Engineer: The target is the ferredoxin component of the p-cumate 2,3-dioxygenase system from Pseudomonadota.

Target sequence: MLQVALEDRPPVTVYRVEDRFYVTDDTCTHGKASFAEDGELEGFSVVCTWHDGKFDIRTGAPLCAPCSVPIKTYPVSIEEGAVLIEVN

Starting nanobody, numbered sequentially along the chain: QVQLQESGGGLVQAGGSLRLSCAVSGSVSGINTVDWYRQAPGKQRELVASLSSGGSTNYADSVKGRFTITRDNAKNTVYLQMNSLKPEDTAVYYCHARNEGRGYFRYEVHYWGQGTQVTVSS

Structure prediction before any mutation:
């Protein structure tokens, strides 16, 4: 997992699973922890280690209690050896 | 957050000229390249012109010699001067910016404007 700092807004997290890339907001909607700093990636699920909140990185969907608010996902692709992230 | 605002579109007669503006707001220190794209109805979005931070330009063959991309660094604004306009230039024109970064891998953050309509009547 990689935290990507963005100018004038909260960061996003980039996930790599089986040579595919996914992007979400970095801040957990449940506990405000950073996924890049305090999370653990398990397959296509990111787990906040502070409160055990779990989210699908592909859709942003919460996967268990106590999480109820989805995390935002962003379009991502690979071109010319670079990961392209669309943030607006 | 970085935002791109296009202006200067409108209706113009064939053979006429327009100048599009793209105002870049927010923290702009990391922007490497600003581009203009266009999308006509029923067609894919295509690159029209590109301007790098180093001043290199690139143009689609269909607009070479007619369009010029420039930058005003004091205003954080990129322009597209469009001369000798043709009905085929009718499209929505989008400003696009790229910011390069790296960590475990190379990445680019892409920003899109909302677009401005250009209509060229014969």
């Amino acid at each position: 997992m990689l935290q990507v700092a963005l100018e004038d807004r909260p960061p996003v997290t980039v996930y790599r699973v089986e040579d595919r890339f996914y992007v979400t907001d970095d801040t957990c909607t449940h506990g405000k922890a950073s996924f890049a700093e305090d999370g653990e990636l398990e397959g296509f699920s990111v787990v906040c280690t502070w409160h055990d909140g779990k989210f699908d990185i592909r859709t942003g969907a919460p996967l268990c209690a106590p999480c109820s608010v989805p995390i935002k996902t962003y379009p991502v692709s690979i071109e010319e050896g670079a990961v392209l992230i669309e943030v607006n | 957050q970085v935002q791109l605002q296009e202006s200067g579109g409108g209706l113009v007669q064939a053979g006429g000229s327009l100048r599009l503006s793209c105002a870049v707001s927010g923290s702009v220190s990391g922007i490497n390249t600003v581009d203009w794209y266009r999308q006509a109805p029923g067609k894919q979005r295509e690159l029209v012109a590109s301007l790098s931070s180093g001043g290199s330009t690139n143009y689609a063959d269909s607009v070479k010699g007619r369009f010029t991309i420039t930058r005003d660094n004091a205003k954080n604004t990129v322009y597209l001067q469009m001369n000798s306009l043709k009905p085929e230039d009718t499209a929505v024109y989008y400003c696009h910016a790229r910011n390069e970064g790296r960590g475990y891998f190379r990445y680019e953050v892409h920003y899109w404007g909302q677009g401005t309509q250009v209509t060229v009547s014969s």

Analyst: Every structure and outcome here comes from a computer prediction, not a laboratory measurement.

Engineer: What does E108Y do in the binder's CDR3? Glu108 forms backbone hydrogen bonds with the target's Val83 and Ile85 and rests against Leu84.

Analyst: Predicted affinity decreases sharply, and no reliable pose emerges. Tyrosine could make the same backbone bonds, so the contacts don't explain the loss.

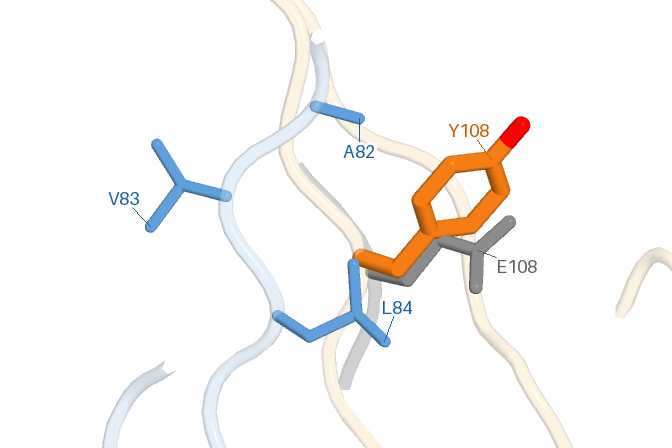
E108Y beside the target's Ala82, Val83 and Leu84, with the old side chain gray, the new one orange and target residues blue. Each close-up shows one of several predicted models, with close polar atoms joined by dashes; the discussion ignores those that don't recur across predictions.

Engineer: What about E108L, V109L and Y111Q together? Alongside Glu108, Val109 touches the target's Leu6 and Val87, and Tyr111 touches Val87 and Asn88.

Analyst: This design scores far below the start. Without a dependable pose, the blame can't be divided among the three.

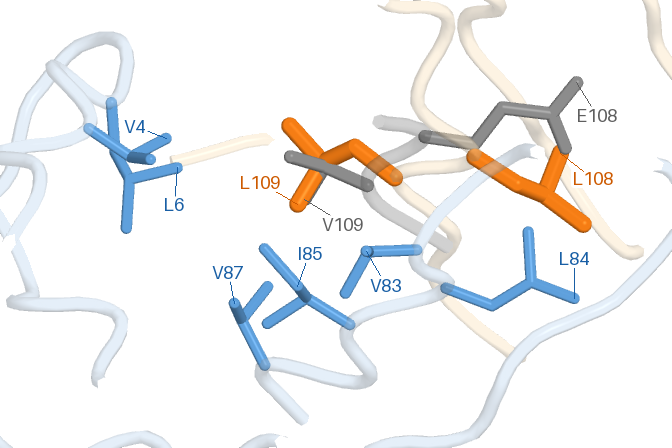
E108L and V109L, laid onto the earlier pose, near the target's Leu6, Leu84, Ile85 and Val87.

Engineer: And E108Y with R98K? Arg98, also in CDR3, has no consistent target contact.

Analyst: Computed binding goes down steeply, and the placement is uncertain. Lys98 evidently doesn't rescue E108Y.

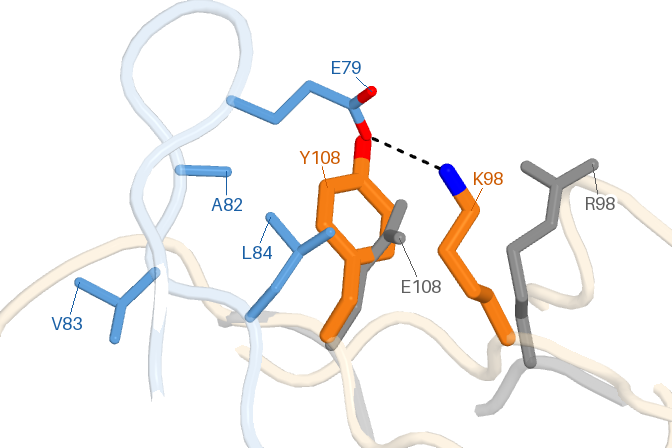
E108Y and R98K with the target's Glu79, Ala82, Val83 and Leu84.

Engineer: Suppose E108Y comes with H110L. His110 lies against the target's Leu84 and shares a backbone hydrogen bond with Ile85.

Analyst: Predicted affinity increases, making this the running best. Tyr108 keeps the backbone bonds and adds the target's Ala82. Leu110 contacts Leu84, Ile85 and Glu86 and gains a backbone bond to Val87, while the binder's Arg98 forms a salt bridge with Glu79. Since E108Y alone scores poorly, H110L makes the difference in this pairing, probably by fitting a nonpolar side chain against the target's strand.

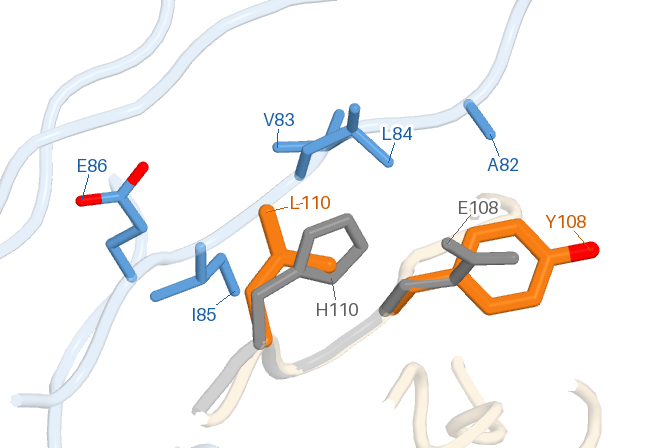
H110L and E108Y along the target's Ala82 to Glu86.

Engineer: From there, what does V109L do alone? Valine sits against the target's Leu6 and Val87.

Analyst: It scores above the running best and replaces it. Leu109 keeps both contacts and reaches the target's Ile85, so the longer side chain likely fills this hydrophobic patch better.

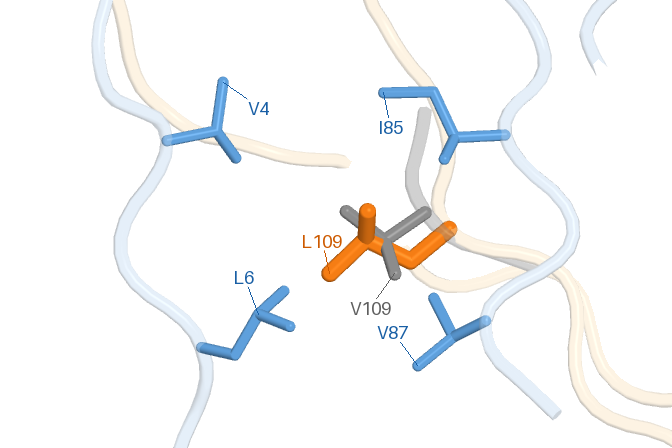
V109L among the target's Val4, Leu6, Ile85 and Val87.

Engineer: How about F105L with Y108T? In CDR3, Phe105 touches the target's Leu2, Val14 and Val83, and Tyr108 covers Ala82 and Leu84.

Analyst: Computed binding goes down. Leu105 keeps those partners and adds the target's Phe21, while Thr108 retains the backbone bonds but loses Ala82. Losing either ring's broad surface could be responsible.

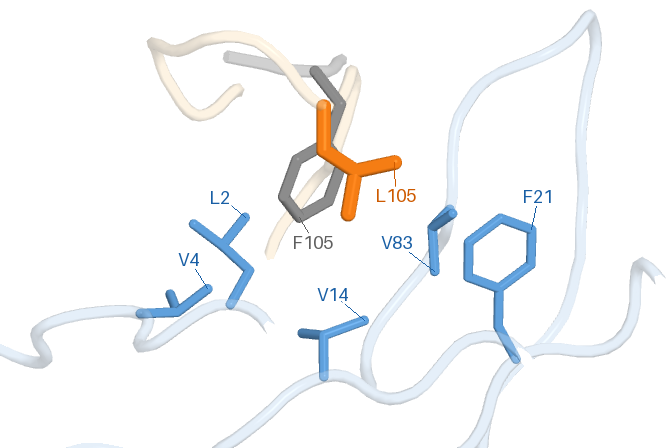
F105L near the target's Leu2, Val4, Val14, Phe21 and Val83.

Engineer: In CDR1, Ser27 touches the target's Glu7. What happens with S27Y?

Analyst: Predicted affinity is essentially unchanged, so serine stays. The larger tyrosine still touches only Glu7.

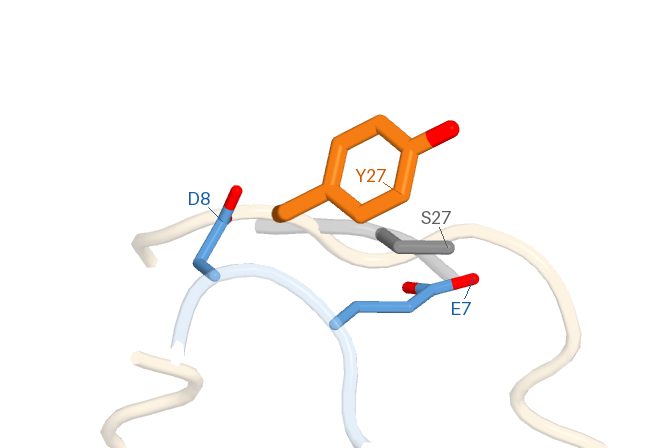
S27Y beside the target's Glu7 and Asp8.

Engineer: What about L109A, where leucine meets the target's Leu6, Ile85 and Val87?

Analyst: The design scores far below the running best and has no trustworthy pose. Alanine's methyl group is probably too small for the patch that valine fills and leucine fills better.

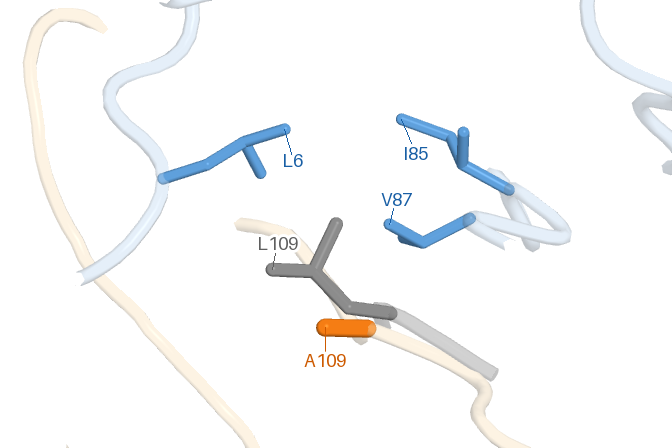
L109A, laid onto the earlier pose, with the target's Leu6, Ile85 and Val87.

Engineer: And G30N in CDR1? Gly30 makes no lasting contact with the target.

Analyst: Computed binding holds level, and the mutation isn't kept. Asn30 finds no steady partner either, which likely explains the indifference.

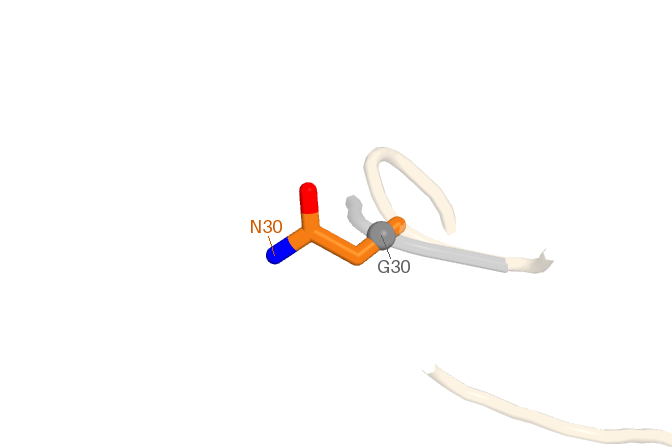
G30N, with no target residue close enough to draw.

Engineer: Take R98Y, Y108M and Y111Q. Arg98 pairs with the target's Glu79, Tyr108 covers Ala82 and Leu84, and Tyr111 touches Val87.

Analyst: Predicted affinity decreases greatly, leaving no credible pose. Tyrosine can't form the salt bridge, and two rings leave the interface, but no single cause is isolated.

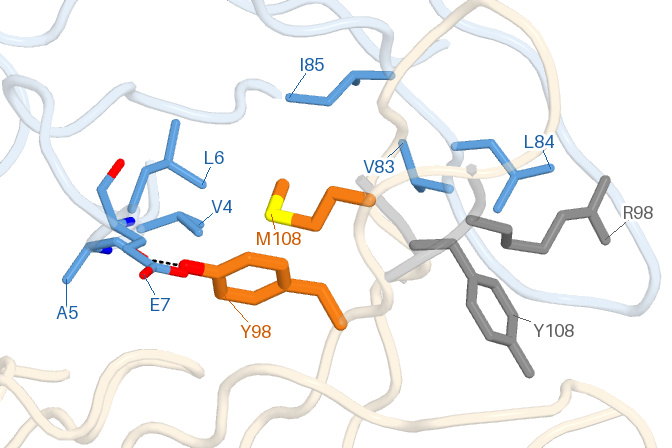
Y108M and R98Y with the target's Val4 to Glu7 and Val83 to Ile85.

Engineer: What do Y107I and L110I do? Tyr107 in CDR3 touches the target's Val4 and Val83, and Leu110 touches Leu84, Ile85 and Glu86.

Analyst: They score below the running best. Ile107 trades its partners for the target's Ile85, Ile110 loses its packing against Ile85, and the binder's Phe105 loses its hydrophobic contacts. The loop seems to sit differently, through either mutation or both.

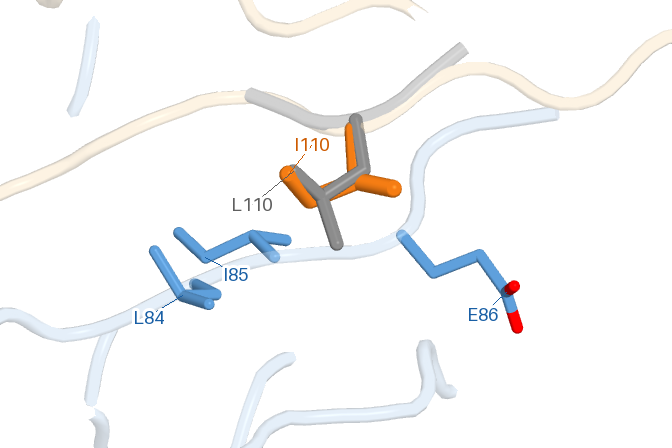
L110I beside the target's Leu84, Ile85 and Glu86.

Engineer: And S27K with L110F? Ser27 is against the target's Glu7, and Leu110 lies along Leu84 to Glu86.

Analyst: Computed binding goes down heavily, with no convincing pose. A ring may fit poorly at 110, though this pair can't separate that from the lysine's effect.

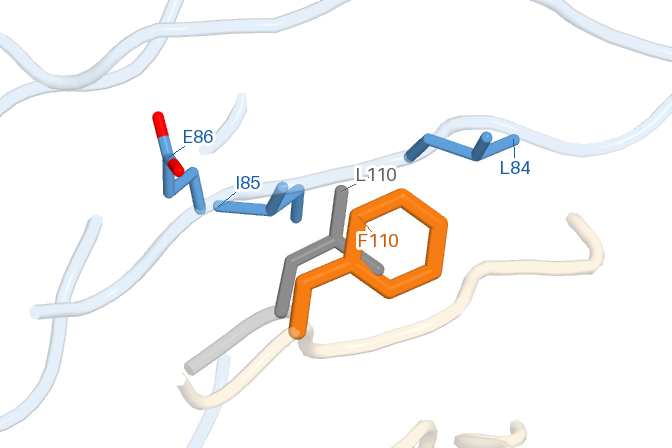
L110F with the target's Leu84, Ile85 and Glu86.

Engineer: Consider S27Y, R98K and N99K. Ser27 touches the target's Glu7, Arg98 pairs with Glu79, and Asn99 in CDR3 has no regular partner.

Analyst: Predicted affinity increases, and all three enter the running best. Tyr27 touches the target's Glu7 and Asp8, Lys98 keeps the Glu79 salt bridge, and Lys99 adds one with Glu7. The binder's Gln1 also gains hydrogen bonds to Glu7. Added positive charge beside this acidic loop is a plausible reason, especially as S27Y alone changes little, but the lysines aren't isolated.

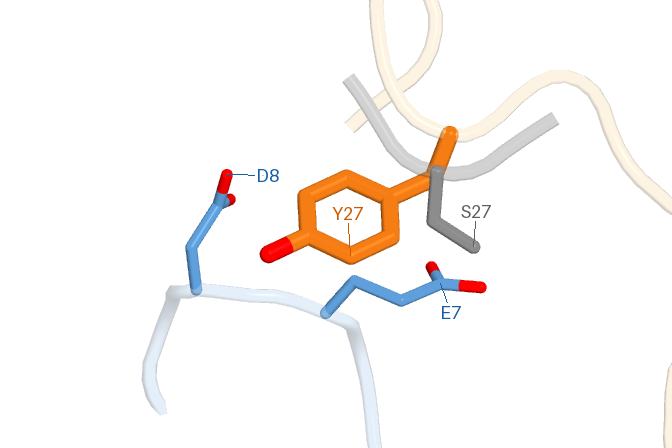
S27Y next to the target's Glu7 and Asp8.

Engineer: What does Y108F do to the packing against the target's Ala82 and Leu84?

Analyst: The design scores about level with the running best, so tyrosine remains. Phe108 keeps both contacts and the backbone bonds, suggesting the hydroxyl contributes little.

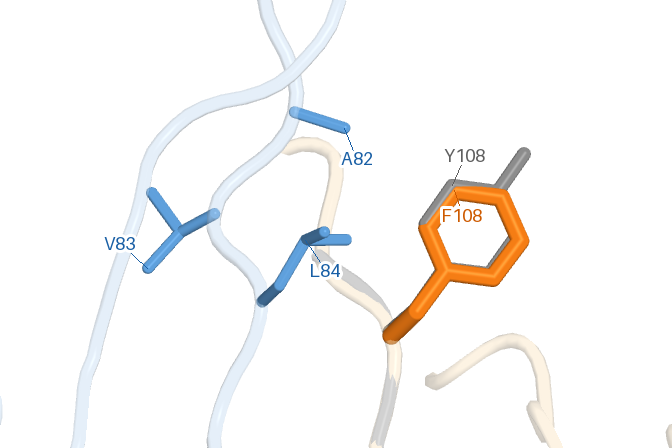
Y108F with the target's Ala82, Val83 and Leu84.

Engineer: And L110F by itself? Leucine packs along the target's Leu84 to Glu86, with backbone bonds to Ile85 and Val87.

Analyst: Computed binding goes down a long way. Phe110 keeps the backbone bonds but stops packing against Ile85. The binder's Trp112 gains contact with the target's Glu86, while Lys98 loses Glu79 and Gln1 loses its bonds to Glu7. The bulky ring probably shifts the binder.

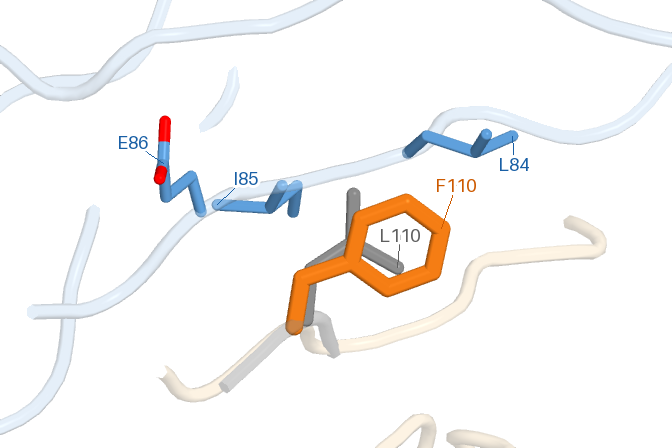
L110F against the target's Leu84, Ile85 and Glu86.

Engineer: How do F105R and L110P fare? Phe105 now touches the target's Leu2, Val4, Val14 and Val83, and Leu110 bonds to the backbone of Ile85 and Val87.

Analyst: They score far below the running best, without a reliable pose. Arginine brings charge to a hydrophobic patch, and proline lacks the backbone NH used in strand pairing. Either could account for it.

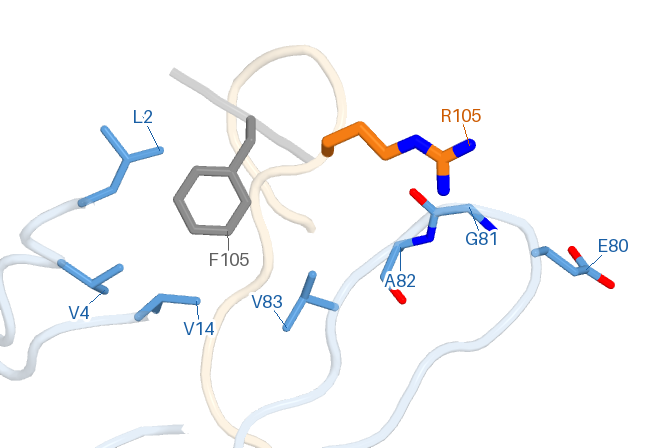
F105R, laid onto the earlier pose, near the target's Leu2, Val4, Val14 and Val83.

Engineer: What about Y27H, K99N and L110T? Tyr27 touches the target's Glu7 and Asp8, Lys99 pairs with Glu7, and Leu110 spans Leu84 to Glu86.

Analyst: Predicted affinity decreases. His27 loses Asp8, and Asn99 has no salt bridge. Thr110 adds a hydrogen bond to the target's Ile85 backbone but packs only against Leu84. Lost charge pairing and lost packing may both contribute.

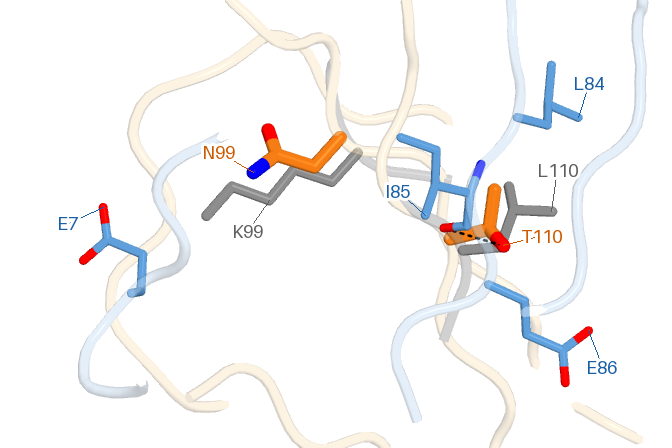
L110T and K99N with the target's Glu7, Leu84, Ile85 and Glu86.

Engineer: And L110Y, replacing the leucine along the target's Leu84, Ile85 and Glu86?

Analyst: Computed binding goes down markedly. Like phenylalanine, Tyr110 keeps the backbone bonds but loses the Ile85 packing, and the binder's Lys98 and Gln1 give up the same bonds. That repetition suggests a large ring doesn't fit here.

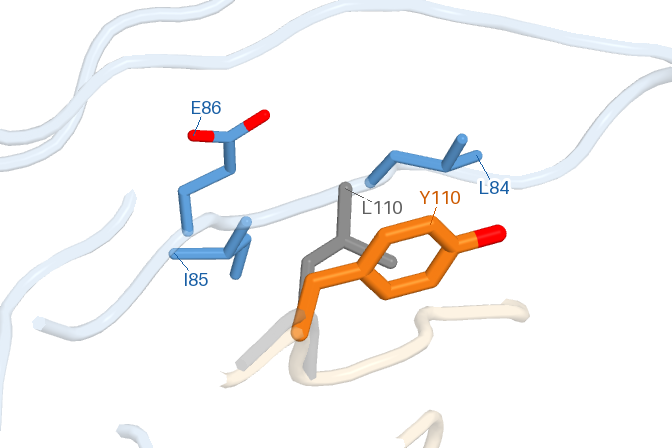
L110Y beside the target's Leu84, Ile85 and Glu86.

Engineer: Which design is best overall?

Analyst: The one carrying S27Y, R98K, N99K, E108Y, V109L and H110L. It scores far above the start, with a confidently predicted interface.

Final sequence: QVQLQESGGGLVQAGGSLRLSCAVSGYVSGINTVDWYRQAPGKQRELVASLSSGGSTNYADSVKGRFTITRDNAKNTVYLQMNSLKPEDTAVYYCHAKKEGRGYFRYYLLYWGQGTQVTVSS

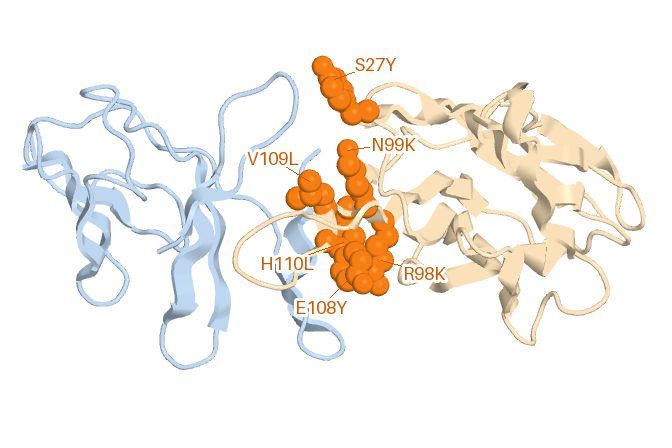
The final complex, with the target pale blue, the binder pale orange and the side chains that differ from the start as orange spheres.

Engineer: So what does this target want from a binder?

Analyst: The predictions favor a CDR3 that pairs like a strand with the target's Val83, Ile85 and Val87, through the backbone of binder residues 106, 108 and 110. Side-chain fit then appears decisive. Leucine is favored at 109, against the target's Leu6, Ile85 and Val87, and at 110, along Leu84 to Glu86. With Leu110 present, tyrosine or phenylalanine suits 108, over Ala82 and Leu84.

The best design also keeps Phe105 and Tyr107 on the hydrophobic surface around the target's Val4 and Val83, and sets Lys98 and Lys99 opposite Glu79 and Glu7. Evidence for these comes only from combined mutations. Positions 27 and 30 respond little to the single changes made there.

The predictions argue most clearly against alanine at 109, phenylalanine or tyrosine at 110, and Tyr108 alongside His110. Proline, threonine or isoleucine at 110 and arginine at 105 also look unfavorable, though each appears only with other mutations.